# Fitting a minibinder to the ribonuclease VapC

The surface in question lies around the C-terminal tail of ribonuclease VapC from Acidobacteriota, together with a neighbouring strand, loops and helices. It mixes hydrophobic side chains with charged and polar ones.

Target sequence: MGDVALRAAIDTNRITDLLRGDAELSDWLGRCEQLFVPLFVLAEIKAGFLGGSRPHQNEALLRRFLDKPNVTLLLPDHDTAEGYAHLWVQLRHGGQPIPAHDIWIAALALQHDLVLVTRDRHFAAIPQLVLA

Starting binder, 77 residues: DDEETERLLRLIRRRARKFPRRDRIILLQFFRSLKRNGVPPKYIKKALLFFIRLQKKYRIYRGKDGQFRLRYRDEEQ

Predicted starting complex, target first:
Amino acid sequence: MGDVALRAAIDTNRITDLLRGDAELSDWLGRCEQLFVPLFVLAEIKAGFLGGSRPHQNEALLRRFLDKPNVTLLLPDHDTAEGYAHLWVQLRHGGQPIPAHDIWIAALALQHDLVLVTRDRHFAAIPQLVLA
Amino acid sequence: DDEETERLLRLIRRRARKFPRRDRIILLQFFRSLKRNGVPPKYIKKALLFFIRLQKKYRIYRGKDGQFRLRYRDEEQ
């Protein structure tokens, strides 16, 4: 059994925390072998920038983060859609609906064997998802 | 599915004996939660392999919100 560094996905709130200068989070994420940003998270961040007062500064911070060598944008594919459908049914059977974008994020994390870095309580509804 | 789930849980119980006592308890709670919620065996297996790969550097714990989370084994200070 080799020494394995963590592969993680990050949600919108934790990227926002990071861009605001959370040093402990920055150190933690810097130790990850790979950090994945789901497309849906990027879209949500960009929507937030359009509603804000300093879009150019925010875009520069985000670009600097995304340019880090261990950071990769994660796109959905057909297998992601299969995972989404299974989670959607699981959530309906459990009576615990969550926003669709969270289901997509979870599907990507499960598909790629990623820990999800989040403080969002919605993900408690998906017990197979490993959180950080 | 039921037979594979029970086989995985037996393996998990055996494998968990090699973890420190605190980690073992929380790990078993996590897997019992997966069974209780009807999680298919393939995801139970993926989670087991995941924790086996990460056991040297990471520990599982229960957050204030009741969620199962990972932290570095030496980051508590």

Nothing here is measured: every structure and outcome is computed. Each trial makes substitutions in the best design so far, called the template. The first template has no reliably predicted position on the target, so its contacts cannot be read.

## Trial 1: K64D and E75Q

K64D reverses a charge in one binder loop, and E75Q removes a charge from another. The variant is predicted to perform like the template. Its placement remains uncertain, and neither substitution is kept.

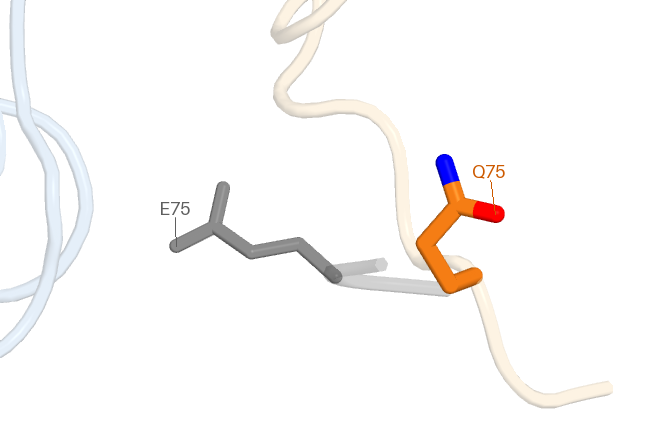
E75Q, with the old binder overlaid on the new pose and no target residue near enough to draw; close-ups show old side chains in gray, new ones in orange and target residues in blue. These views use one predicted model apiece and draw its polar contacts as dashes; the text follows the consensus of the predictions, so the two can differ.

## Trial 2: S33G and L70Q

S33G removes a side chain from the binder's helix 2, while L70Q makes a strand 2 position polar. Relative to the template, the pair is predicted to bind worse. Glycine can loosen a helix and glutamine sacrifices hydrophobic surface, but without a settled pose neither explanation can be checked.

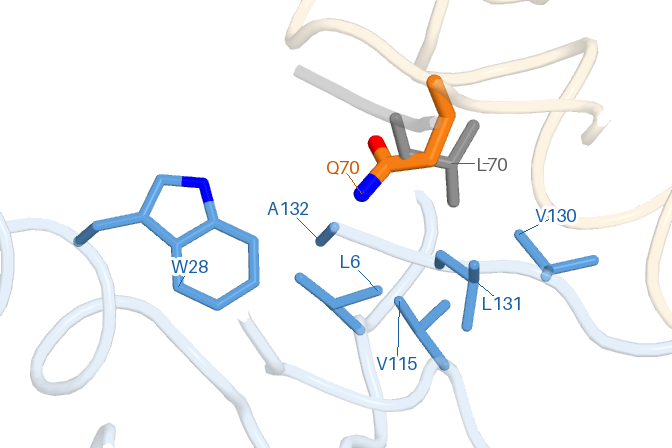
L70Q with target L6, W28, V115 and V130 to A132.

## Trial 3: Y72F

Y72F takes the hydroxyl off a binder loop tyrosine. The variant is predicted to bind about as well as the template. Its position is still unresolved, and the template stands.

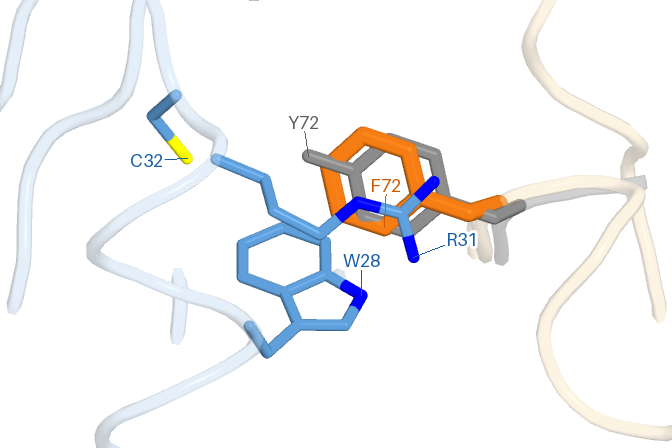
Y72F with target W28, R31 and C32.

## Trial 4: K57R and Y72R

K57R preserves a positive charge in the binder's helix 3, and Y72R trades the loop's aromatic ring for another charge. Predicted binding stays put. No dependable interface emerges, so both are dropped.

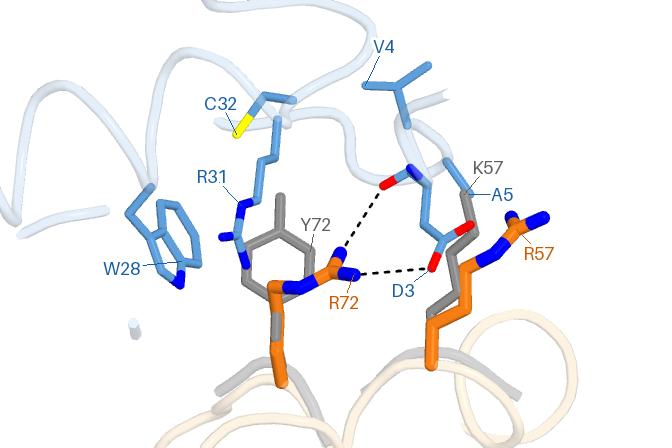
Y72R and K57R with target D3 to A5, W28, R31 and C32.

## Trial 5: I52V

I52V shortens a hydrophobic side chain in the binder's helix 3. Expected affinity is maintained. The binder still lacks a clear placement, and the template is unchanged.

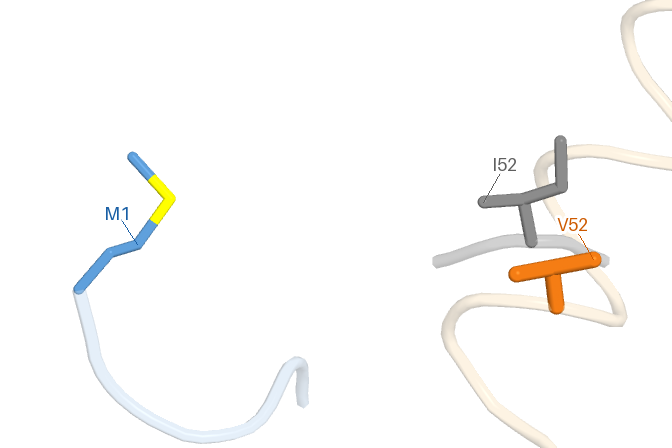
I52V with target M1.

## Trial 6: K46R and E75Q

K46R swaps one basic residue for another in the binder's helix 3, alongside the loop substitution E75Q. In the model, this variant performs much like the template. Docking remains ambiguous, and neither is retained.

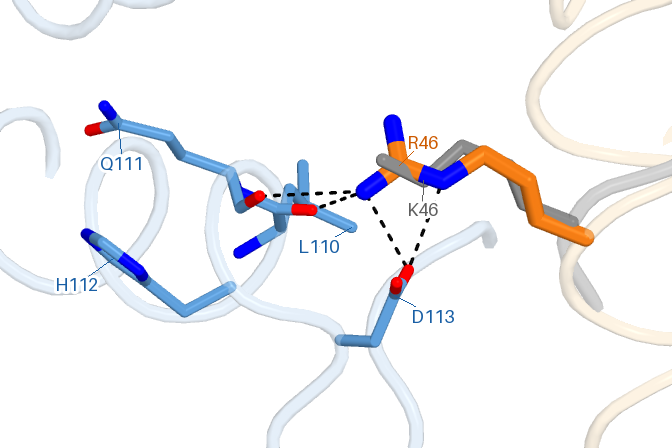
K46R with target L110 to D113.

## Trial 7: R69K and Y72F

R69K replaces an arginine on the binder's strand 2, and Y72F again removes the loop hydroxyl. Compared with the template, the pair is expected to bind worse. Y72F alone was neutral, which points toward R69K or the combination, though there are no trustworthy contacts to explain why.

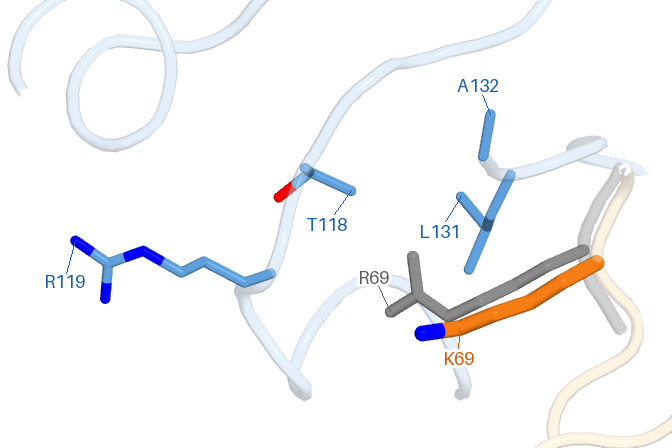
R69K with target T118, R119, L131 and A132.

## Trial 8: F68Q

F68Q exchanges an aromatic ring on the binder's strand 2 for a polar amide. This variant is predicted to bind far better, and it becomes the template.

A well-defined pose appears, with the backbone of binder Q68 hydrogen bonded to the backbone of target L131, as between paired strands. Phenylalanine has the same backbone groups, so this contact does not explain why glutamine helps.

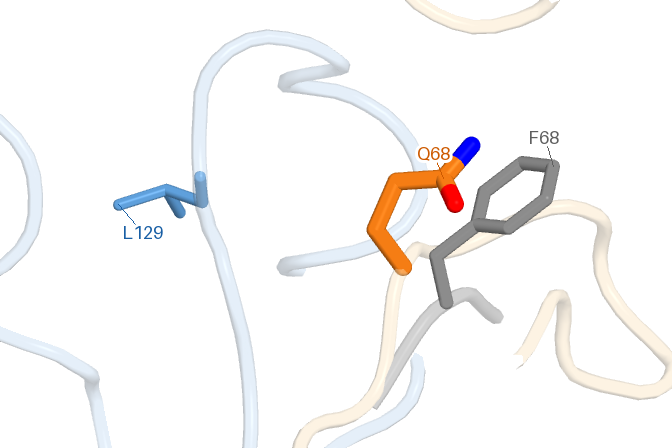
F68Q with target L129.

## Trial 9: L34N and Y72F

The substitutions are L34N in helix 2 and Y72F in the loop. Binder L34 rests against target P127 and Q128. Binder Y72 lies against target L6, W28 and R31 and hydrogen bonds to the W28 backbone. Modelled binding goes up, and both are carried forward.

N34 keeps the leucine's contacts and adds hydrogen bonds to the backbone of target P127 and Q128. F72 keeps the ring's packing but loses its hydrogen bond. Elsewhere, binder K46 now bonds to the backbone of target L110. An amide plausibly suits exposed loop backbone, but this trial cannot divide the credit.

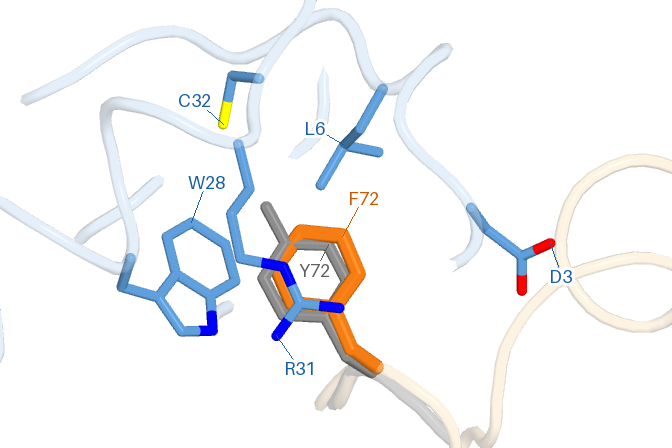
Y72F with target D3, L6, W28, R31 and C32.

## Trial 10: Y43H

Y43H alters a helix 3 tyrosine that both touches and hydrogen bonds to target H86. Computed affinity holds steady, and the template stays. Histidine retains the contact without the hydrogen bond, suggesting that this bond contributes little.

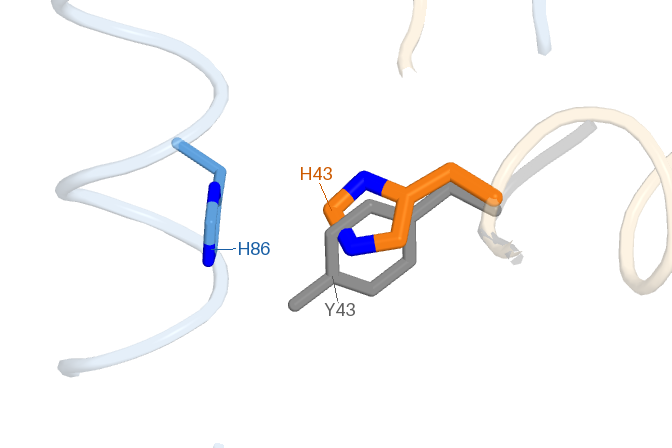
Y43H with target H86.

## Trial 11: E4D and Q68F

E4D shortens a helix 1 residue with no lasting target contact. Q68F restores the original ring where the binder's backbone pairs with target L131. The variant is predicted to outperform the template, and replaces it.

D4 also stays clear of the target, and F68 makes the same backbone bond, so the contacts leave the gain unexplained and neither substitution can claim it. Glutamine at 68 is evidently unnecessary for the pose in this background.

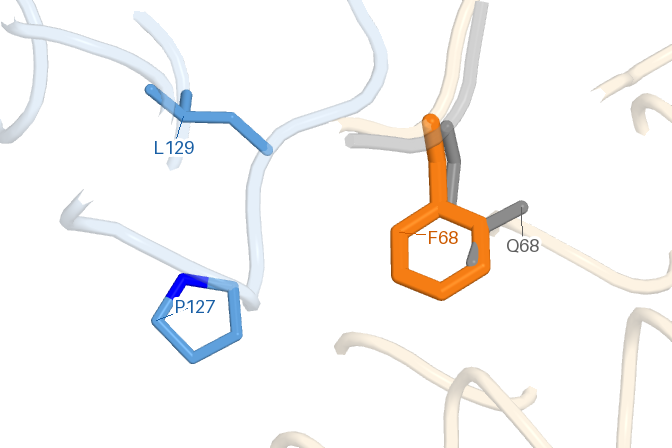
Q68F with target P127 and L129.

## Trial 12: N37Q and L54D

N37Q lengthens a helix 2 residue that leans on target P127. L54D puts a charge in helix 3, where leucine nestles against target V115 and V130. Relative to the template, the pair is predicted to bind far worse and is discarded.

Q37 still reaches target P127, but D54 has no stable contact, and the pose shifts. Binder F30 and N34 lose their packing against target Q128, and N34 loses its bond to P127. New contacts from binder Y43 and F50 do not compensate. A carboxylate facing valines is the likelier cause, although it is not tested alone.

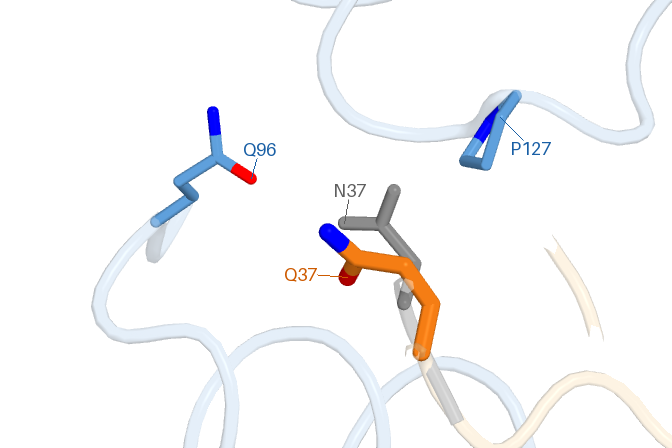
N37Q with target Q96 and P127.

## Trial 13: N34L

N34L returns leucine to the position where binder asparagine touches target P127 and Q128 and bonds to their backbone. The variant is predicted to bind worse than the template, so asparagine stays.

Leucine preserves the packing, but its side chain cannot hydrogen bond. This single reversal supports a contribution from N34 in trial 9, most likely through those polar contacts.

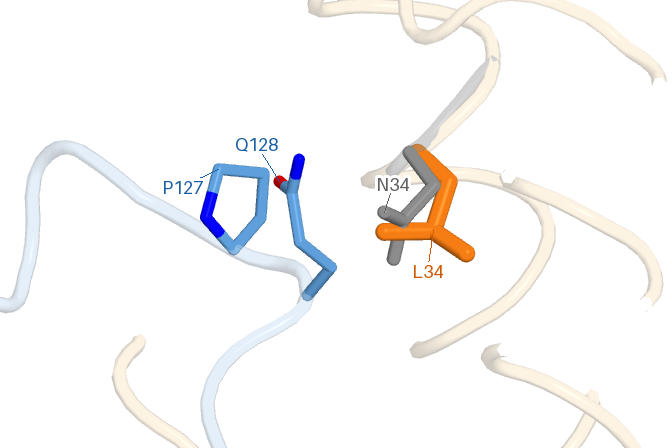
N34L with target P127 and Q128.

## Trial 14: D65Y

D65Y replaces a binder loop aspartate that forms a salt bridge with target R121. Predicted binding barely moves, and aspartate is retained. The tyrosine lies against R121 instead, so either the ring compensates or the salt bridge matters little.

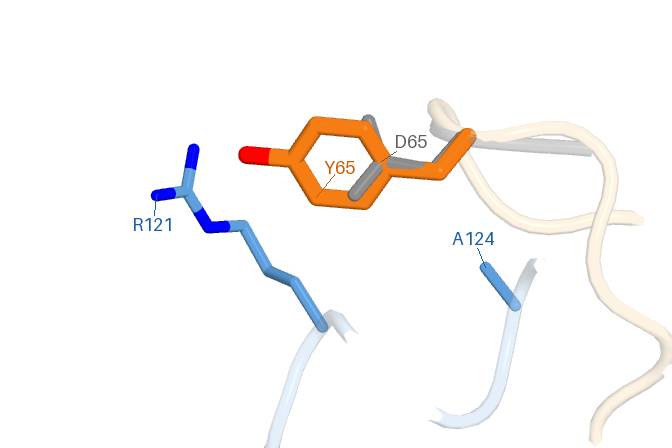
D65Y with target R121 and A124.

## Trial 15: S33D

S33D adds a charge in helix 2, where the binder's serine only grazes target P127. Expected affinity is maintained, leaving the template in place. Aspartate makes equally slight contact, and this peripheral position probably lets the charge face solvent.

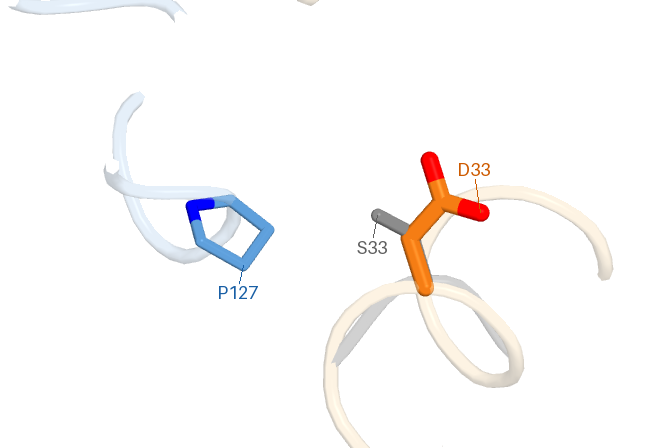
S33D with target P127.

## Trial 16: F50L and L54F

F50L and L54F swap hydrophobic side chains along helix 3. Binder F50 sits against target D113 and L114, and binder L54 against target V115 and V130. The modelled variant falls far short of the template and is rejected.

It no longer has a reliable pose. Composition is unchanged, so shape probably matters: leucine may underfill position 50, phenylalanine may crowd position 54, or both.

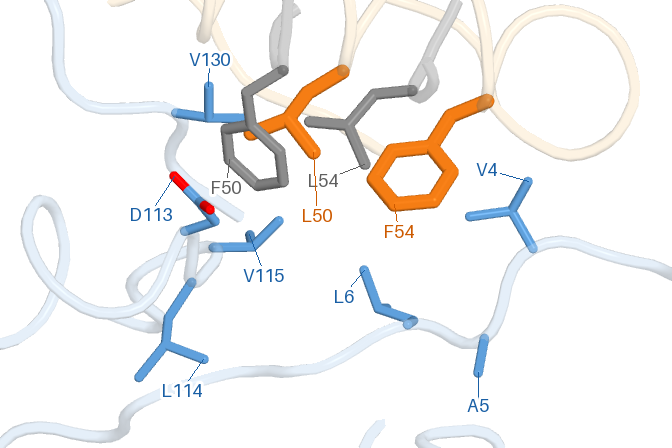
L54F and F50L with target V4 to L6, D113 to V115 and V130.

## Trial 17: L70F

L70F enlarges a strand 2 residue that contacts target L6 and V130 and pairs through its backbone with target L131. The variant is expected to bind about as well as the template and is not adopted.

F70 keeps the backbone bond and the L6 contact, exchanging V130 for target W28 and V115. Binder I60 picks up target V130, and binder K46 bonds to the backbone of target Q111. Meanwhile, binder Y58 loses its packing with target L6, and binder R69 loses its bond to target T118 and its packing with L131. The gains and losses seem to cancel.

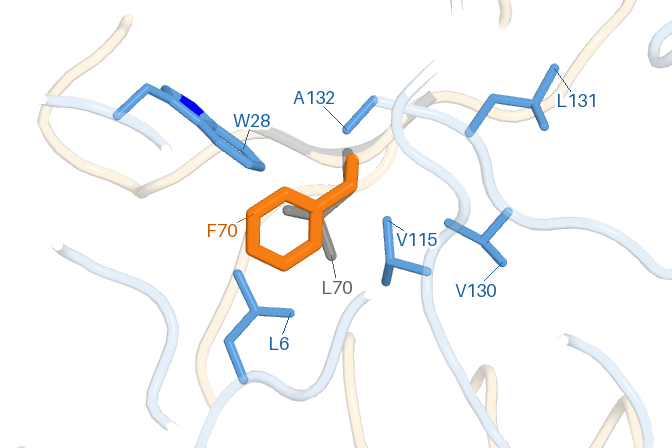
L70F with target L6, W28, V115 and V130 to A132.

## The resulting design

The best design is the template from trial 11, which differs from the start by E4D, L34N and Y72F. It has a confidently modelled interface and is predicted to bind far better than the starting binder.

Final sequence: DDEDTERLLRLIRRRARKFPRRDRIILLQFFRSNKRNGVPPKYIKKALLFFIRLQKKYRIYRGKDGQFRLRFRDEEQ

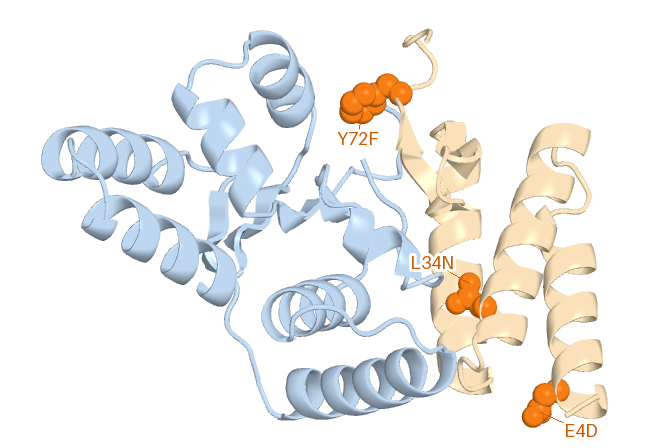
The final complex, with the target pale blue, the binder pale orange and side chains that differ from the start as orange spheres.

## What this target wants

The predictions favor a binder strand that pairs with the target's tail, with positions 68 and 70 bonding to the backbone of target L131. Position 70 accepts leucine or phenylalanine. Between them, binder R69 bonds to the backbone of target T118 and A132.

Beside that strand, they favor closely fitted hydrophobic residues: binder F50 against target D113 and L114, F51 against target V130, and L54 against target V115 and V130. A ring at binder position 72 covers target L6, W28 and R31. At position 34, asparagine is preferred to leucine, probably because it satisfies the backbone of target P127 and Q128.

Binder K46 and R53 form salt bridges with target D113, and binder D74 with target R31, though their individual value is untested. Positions 33, 43 and 65 tolerate aspartate, histidine and tyrosine, respectively. The predictions argue against leucine at 34 and, most strongly, against disturbing the helix 3 hydrophobic face: both variants that replace L54, each alongside another substitution, fare far worse.